Student: The target is a blue (type 1) copper domain-containing protein from Actinomycetota: MKRLRLGAAAVAAFALTALPAQGGAAPIKLTGTVGPGFTIKLTIGGKTVKALKPGKYALTIADRSAIHNFHLTGPGVKVDSGVARKGTKTYPITLRKGTYKFVCDPHNTTMKGSFVVR

The starting antibody Fv, numbered sequentially along each chain, is: VH: QVQLVQSGAEVKKPGASVKVSCKASGYTFTKYMMNWMRQAPGQGLEWMGWILIGYGVIKYADKFQGRVTFTLDTSISTAYMELSRLRSDDTAVYYCARMGQYDRYSFYWGQGTLVTVSS VL: DVVMTQSPLSLPVTLGQPASISCRSSQSFVDSDDPKLLHWYLQKPGQSPQLLIYKVSNRASGVPDRFSGSGSGTDFTLKISRVEAEDVGVYYCMQGDEETRTFGQGTKLEIK

In silico complex, binder last:
């Protein structure tokens, strides 16, 4: 005879392993580029940066030359990729209201730019 | 105006070293890259390397790696090139050449220094 | 390292006739946007080299328009439309990337 227990149903509540991902949007990505030639650029989403909002950013610097650097200064920020260094590195930065300047130090007359945070 | 004045001609024996000086004037010495070239008699130009003076960043041409050394005395605006373990085929006129600040093809040349290597 | 090969190495030319000098690179210059780093120099007898053509095809200041440069990839050409006596000397192509410089062997132009 196949019958059958009427146990009190232990409802196995499976917690879904799809819990909400740990919070927080990824930091907004900025890209600083030095080279080719005597060029320096700061972009967001491929577009030249002129103004930004305050907040947390991830600055990725791509330095293609051993004779250049990317040096960013402004309120609460001092980032320098270093002249002798080639390669790509990401720097966490927090931007505050004010003016920011970036430069190649050996070539600071023409390899420079600025943006405002407001 | 830019001037680069090099040391005088030298005669050396095989196995010796030579140190050529290049004194700069007419510009901010530490803001520019200095190149070194040589030209053997009846031969073409040969790049030996560069130094980015204010930062001490150096690149040697592969052929000269291990035999050439670039040094500086910024107090007298002078660059030096030393070539060791000289051979007869190192006989050449050696040039310092300041590169243009914002390009990789403009050069301001010193007058050259003849180095003769003979036994 | 990049090797730059010039042809011919000796170029006797009759005054008023055209001249052409070839430069070949051992490596193609595929940097981001441009064929780029090939330049031409003239070393007149007893002088330092002087810039003729920069970035393949741009004449330096004061260079007559009878000089022209062309090419891409690995193959580059300097042309003189009508050779004058003052054009005598050794012509070099030079390739420079961000860090290195390489000269061709030189082409000696002579009036025959």
């Amino acid at each position: 005879m196949k019958r059958l227990r009427l146990g009190a149903a232990a409802v196995a509540a499976f917690a879904l392993t799809a819990l909400p991902a740990q919070g927080g949007a990824a930091p907004i990505k900025l890209t600083g580029t030095v080279g080719p030639g005597f060029t320096i650029k700061l972009t967001i989403g491929g577009k030249t940066v002129k103004a930004l909002k305050p907040g947390k950013y991830a600055l990725t610097i791509a330095d293609r030359s051993a004779i250049h650097n990317f040096h960013l200064t402004g309120p609460g920020v001092k980032v320098d990729s270093g002249v002798a260094r080639k390669g790509t590195k990401t720097y966490p930065i927090t931007l505050r209201k004010g003016t920011y300047k970036f430069v190649c130090d050996p070539h600071n007359t023409t390899m420079k730019g600025s943006f405002v945070v407001r | 105006q830019v001037q680069l004045v090099q040391s005088g001609a030298e005669v050396k024996k095989p196995g010796a070293s030579v140190k050529v000086s290049c004194k700069a004037s007419g510009y901010t010495f530490t803001k520019y890259m200095m190149n070194w070239m040589r030209q053997a008699p009846g031969q073409g130009l040969e790049w030996m390397g560069w130094i980015l003076i204010g930062y001490g960043v150096i690149k040697y041409a592969d052929k000269f790696q291990g035999r050439v050394t670039f040094t500086l005395d910024t107090s007298i605006s002078t660059a030096y090139m030393e070539l060791s373990r000289l051979r007869s085929d190192d006989t050449a006129v050696y040039y310092c050449a300041r590169m243009g600040q914002y390009d990789r093809y403009s050069f301001y040349w010193g007058q050259g220094t003849l180095v003769t290597v003979s036994s | 390292d990049v090797v730059m090969t010039q042809s011919p190495l000796s170029l006797p030319v009759t005054l008023g006739q055209p001249a052409s000098i070839s430069c070949r690179s051992s490596q193609s210059f595929v940097d981001s946007d441009d064929p780029k780093l090939l330049h031409w120099y003239l070393q007149k007898p007893g002088q330092s080299p002087q810039l003729l053509i920069y970035k393949v095809s741009n004449r330096a200041s004061g260079v007559p328009d009878r000089f022209s440069g062309s090419g891409s990839g690995t193959d580059f050409t300097l042309k003189i439309s009508r050779v004058e006596a003052e054009d005598v000397g050794v012509y070099y192509c030079m390739q420079g990337d961000e860090e290195t410089r390489t000269f061709g062997q030189g082409t000696k132009l002579e009036i025959k």

Tutor: Every structure and effect on binding described here comes from computation, not experiment.

Student: Would VH K31L be a gain or a loss for binding?

Tutor: A predicted loss, so the starting design stays. VH Lys31, in CDR-H1, only grazes target Pro106, and with leucine the complex cannot be placed reliably. So faint a contact does not explain the drop.

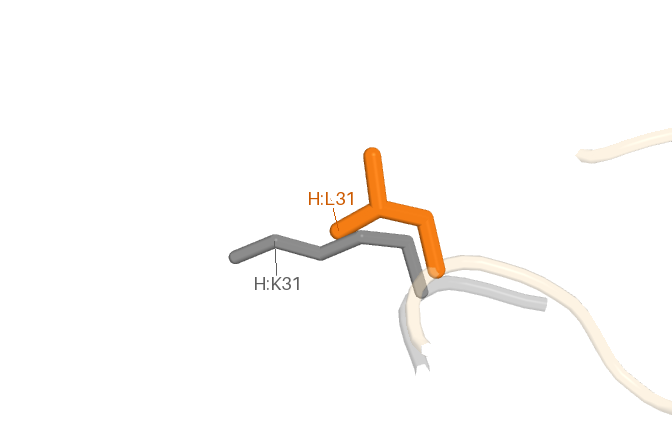
VH K31L is shown with the old side chain gray and the new one orange; target residues, blue in close-ups, are too distant to appear. Only one of the repeated predictions is pictured each time, with dashes for its possible hydrogen bonds; the description keeps to bonds found in a majority of the models.

Student: How does VH Q101D compare with the starting design?

Tutor: It probably underperforms by a wide margin and is dropped. VH Gln101, in CDR-H3, lightly brushes target Phe38, Pro106 and His107, while aspartate yields no dependable binding arrangement. Its short side chain may hold a charge near this largely nonpolar patch without reaching a hydrogen-bond partner.

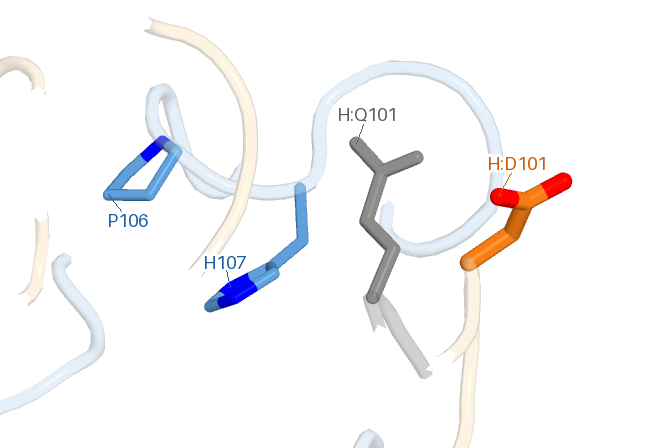
VH Q101D is shown with target Pro106 and His107.

Student: Rank VH R104Y against the starting design: which binds more strongly?

Tutor: The variant is predicted to be stronger and becomes the best design so far. VH Arg104, in CDR-H3, rests against target Gly37 and Phe38, whereas tyrosine touches only Phe38. Elsewhere, VH Tyr102 gains packing against target Thr109, and VL Glu98 against target Gly37 and Phe38. A neutral aromatic ring plausibly suits the phenylalanine better and helps neighboring residues settle.

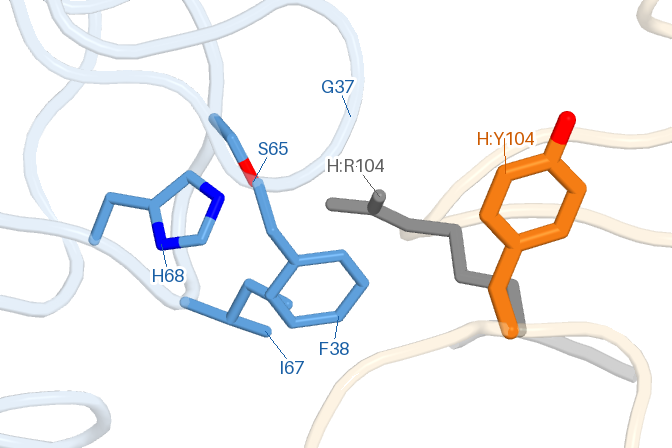
VH R104Y is shown with target Gly37, Phe38, Ser65, Ile67 and His68.

Student: Does VH M33K with VL E98Q and T100W improve binding?

Tutor: No, a large predicted regression, and none is kept. Beforehand, VH Met33 contacts target Ile67. VL Glu98 hydrogen-bonds to the backbone of target Gly37 and touches that residue, Phe38, Ser65 and Ile67, while VL Thr100 has no lasting contact. The variant cannot be positioned with confidence. A lysine charge beside hydrophobic isoleucine could be costly, but the three effects cannot be separated.

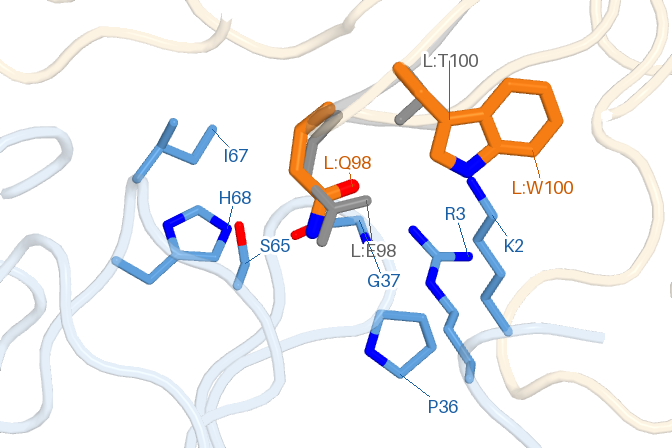
VL E98Q and T100W are overlaid on the earlier pose, near target residues including Pro36, Gly37, Ser65 and Ile67.

Student: What does VL S32G do to affinity?

Tutor: It leaves predicted affinity about the same, so serine stays. Neither residue at this CDR-L1 position engages the target consistently. VH Leu52 loses its contact with target Pro106, apparently at little cost.

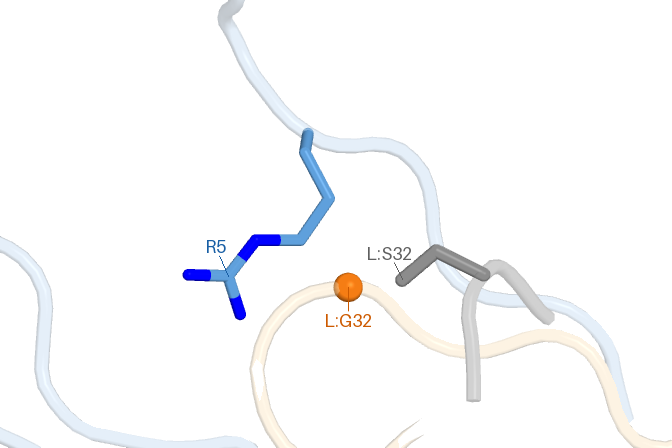
VL S32G is shown with target Arg5.

Student: Would VL D31Y be a gain or a loss?

Tutor: Neither, by prediction, and it is not adopted. VL Asp31 has no stable partner on the target, while tyrosine reaches target Pro36. Aromatic rings often pair well with proline, but an added contact need not bring a net benefit.

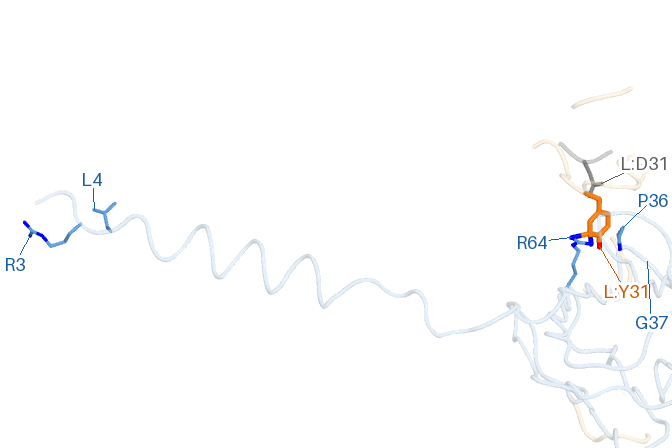
VL D31Y is shown with target Arg3, Leu4, Pro36, Gly37 and Arg64.

Student: Evaluate VH Y55I with VL Q27L and F29W against the best design so far.

Tutor: It probably underperforms badly and is set aside. VH Tyr55, in CDR-H2, lies across target Val83, Asp105 and Pro106. Isoleucine keeps only Val83 and Pro106, and VH Tyr102 loses packing against target Thr109. Neither VL position has a steady target contact before or after. I suspect the missing flat ring, though the VL mutations could act indirectly.

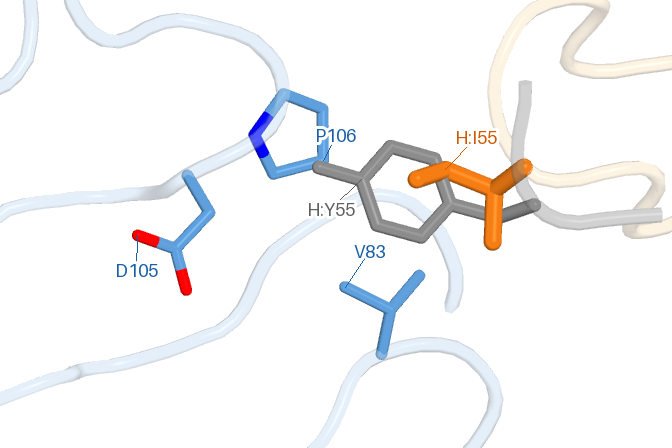
VH Y55I is shown with target Val83, Asp105 and Pro106.

Student: Which binds more strongly, VH Y55F or the best design so far?

Tutor: Neither; they look equivalent in the predictions, so tyrosine stays. Phenylalanine covers the same target residues, Val83, Asp105 and Pro106. That suggests the ring does the work and the hydroxyl is dispensable.

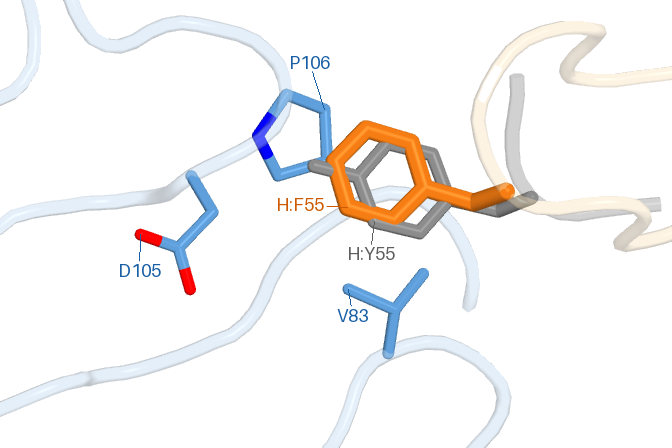
VH Y55F is shown with target Val83, Asp105 and Pro106.

Student: Is VH Y55I with VL F29L and V30T an improvement?

Tutor: No, it is modelled as a large regression and discarded. Of the tyrosine's three target partners, isoleucine retains only Val83. VH Val57 also picks up that valine, while VH Tyr102 loses packing against target Thr109. Both VL positions still lack steady target contacts. Two poor designs now share VH Y55I, which implicates it without isolating it.

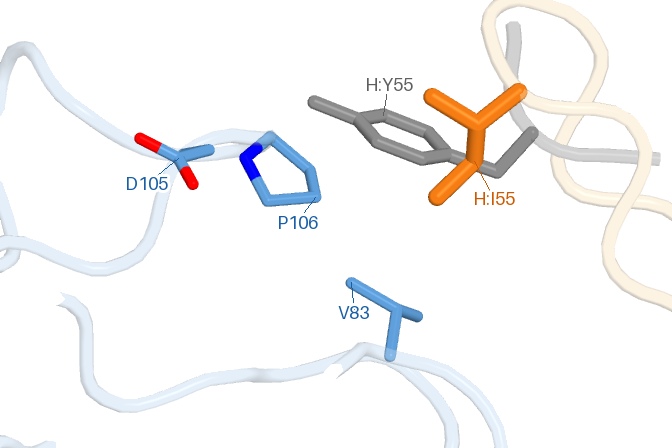
VH Y55I is shown in this design with target Val83, Asp105 and Pro106.

Student: What happens to affinity with VL E99W?

Tutor: Predicted affinity falls sharply, so glutamate stays. VL Glu99, in CDR-L3, touches target Ser65, Ala66 and Lys86, forming a hydrogen bond to the Ala66 backbone and a salt bridge to Lys86. Tryptophan gives no trustworthy model of the complex. A bulky neutral ring presumably cannot replace the carboxylate's polar interactions.

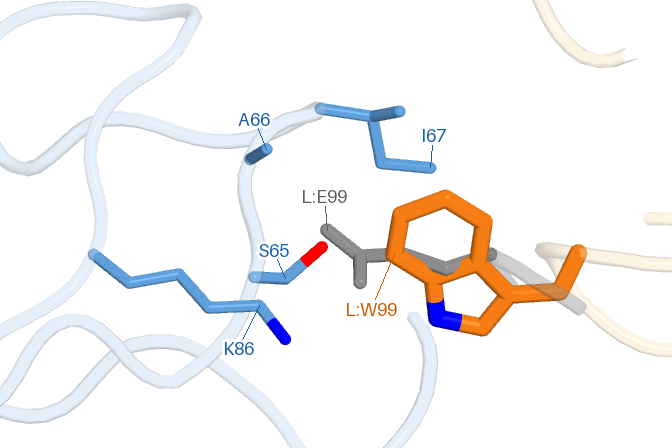
VL E99W is shown with target Ser65, Ala66, Ile67 and Lys86.

Student: Would VH M33V with VL V30F and E98Y be a gain or a loss?

Tutor: Neither one, as computed, and none is carried forward. Valine at VH 33 preserves the contact with target Ile67, and VL 30 remains unengaged. VL Tyr98 lies against target Pro36 and Gly37, giving up glutamate's backbone hydrogen bond and its contacts with target Phe38, Ser65 and Ile67. The binder shifts: VH Tyr102 loses its hydrogen bond and packing with target Thr109, and VL Glu99 its packing with target Ser65. The new fit may compensate, but the contacts do not fully explain the tie.

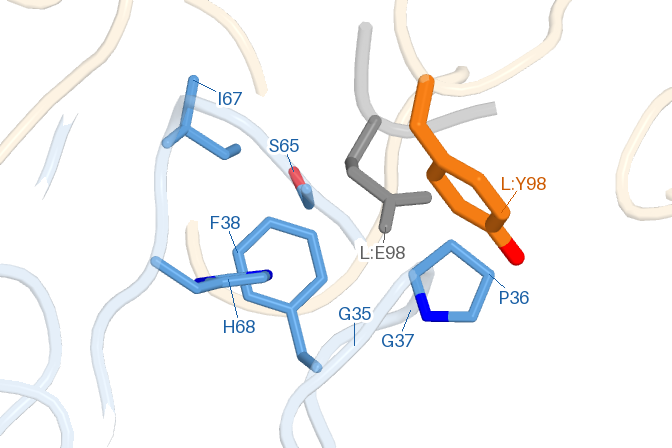
VL E98Y is shown with target residues including Pro36, Gly37, Phe38, Ser65 and Ile67.

Student: Evaluate VL V30Y, E98Q and E99Q together.

Tutor: This design probably falls far below the best design so far and is dropped. VL Val30 has no regular contact to lose, but the glutamates hydrogen-bond to the target backbone at Gly37 and Ala66. The variant's placement is too uncertain to read contacts from. Glutamine can hydrogen-bond but cannot replace the salt bridge from VL Glu99 to target Lys86, which is one plausible cause.

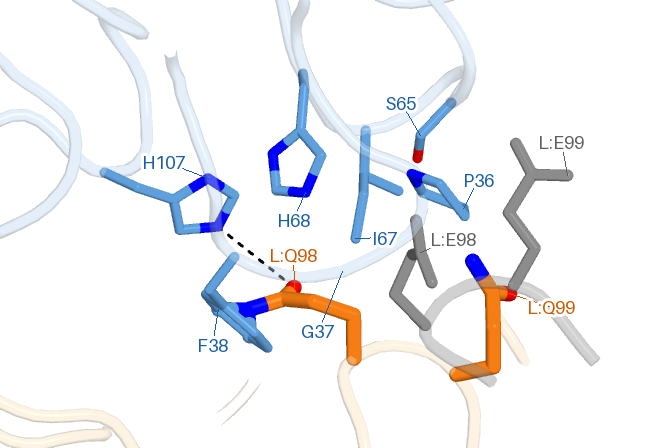
VL E98Q and E99Q are shown with target residues including Gly37, Phe38, Ser65 and Ile67.

Student: Rank VH G56R and Q101E with VL G96M against the best design so far.

Tutor: The variant is predicted to bind more strongly, and all three mutations are kept. VH Glu101 trades glutamine's glancing contacts for packing and a hydrogen bond with target Thr109. VL Met96 reaches target Phe38, where glycine has no steady contact, and VH 56 is unengaged either way. VH Met99 now meets target Phe38 too, and VH Tyr104 gains packing with target His107 and a hydrogen bond to target Thr110. In exchange, VH Tyr102 loses its hydrogen bond to target Thr109 and its packing with Thr110, and VL Glu98 leaves target Phe38.

Glutamate is one carbon longer than aspartate, so it may reach a partner that the shorter acid cannot, while methionine may fill space beside the phenylalanine. No single mutation can take the credit.

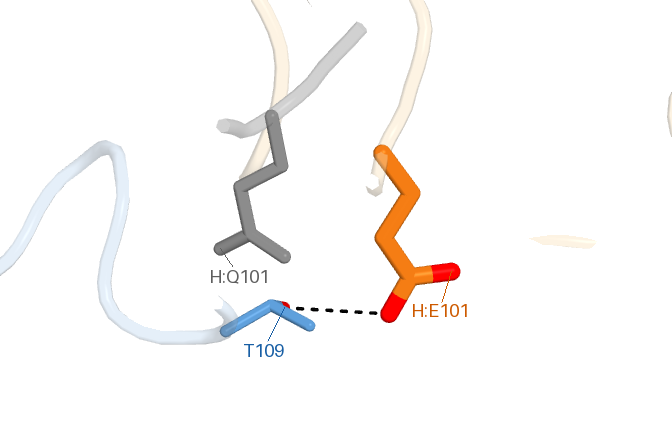
VH Q101E is shown with target Thr109, with the previous binder overlaid on the new pose.

Student: Does VH Y55R improve on that design?

Tutor: No, a large regression is predicted, so tyrosine stays. Here VH Tyr55 contacts target Val83 and Pro106. Arginine keeps Val83 and forms a salt bridge with target Asp105 but loses Pro106, and VL Glu99 loses its hydrogen bond and packing with target Ser65. The new charge pair seems a poor substitute for a ring against proline.

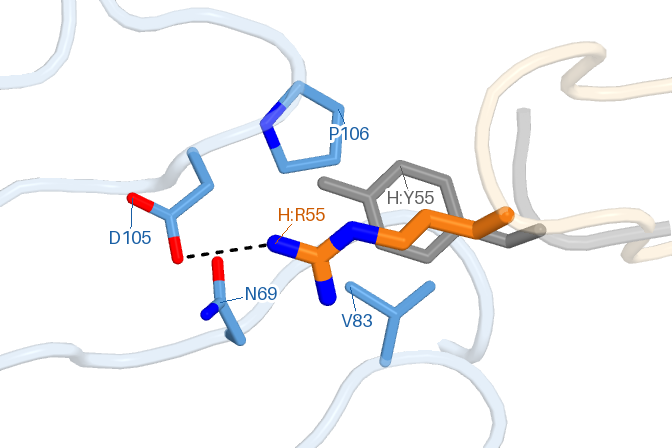
VH Y55R is shown with target Asn69, Val83, Asp105 and Pro106.

Student: Which design is best overall?

Tutor: The one carrying VH G56R, Q101E and R104Y with VL G96M. It is predicted to bind far better than the start, with moderate confidence in its interface. Its sequence is: VH: QVQLVQSGAEVKKPGASVKVSCKASGYTFTKYMMNWMRQAPGQGLEWMGWILIGYRVIKYADKFQGRVTFTLDTSISTAYMELSRLRSDDTAVYYCARMGEYDYYSFYWGQGTLVTVSS VL: DVVMTQSPLSLPVTLGQPASISCRSSQSFVDSDDPKLLHWYLQKPGQSPQLLIYKVSNRASGVPDRFSGSGSGTDFTLKISRVEAEDVGVYYCMQMDEETRTFGQGTKLEIK

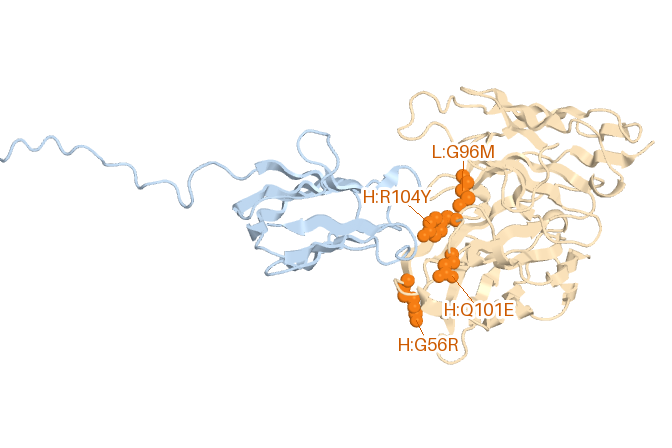
The whole final complex is shown with the target pale blue, the binder pale orange and side chains that differ from the start as orange spheres.

Student: What does this target want from a binder?

Tutor: The predictions favor aromatic and hydrophobic side chains around target Phe38. VH Tyr104 is the best supported, joined by VH Met99, VH Tyr105 and VL Met96. They also favor a ring at VH 55, tyrosine or phenylalanine, against target Val83 and Pro106. VH Met33, Trp50 and Leu52 provide nonpolar cover for target Ile67.

Among polar contacts, they favor glutamate at VL 99 facing target Lys86. Glutamate at VH 101 appears to suit target Thr109, though that evidence comes from combined mutations. VL Glu98 holds the backbone of target Gly37, but tyrosine is tolerated there in one combination. VL Asp33 pairs with target Arg64 in the final model, its contribution untested.

The predictions argue against leucine at VH 31, aspartate at VH 101, tryptophan at VL 99, and arginine or probably isoleucine at VH 55. Combinations containing lysine at VH 33 or glutamine at VL 98 or 99 also fare poorly, and the single mutations at VL 31 and 32 offer no predicted gain.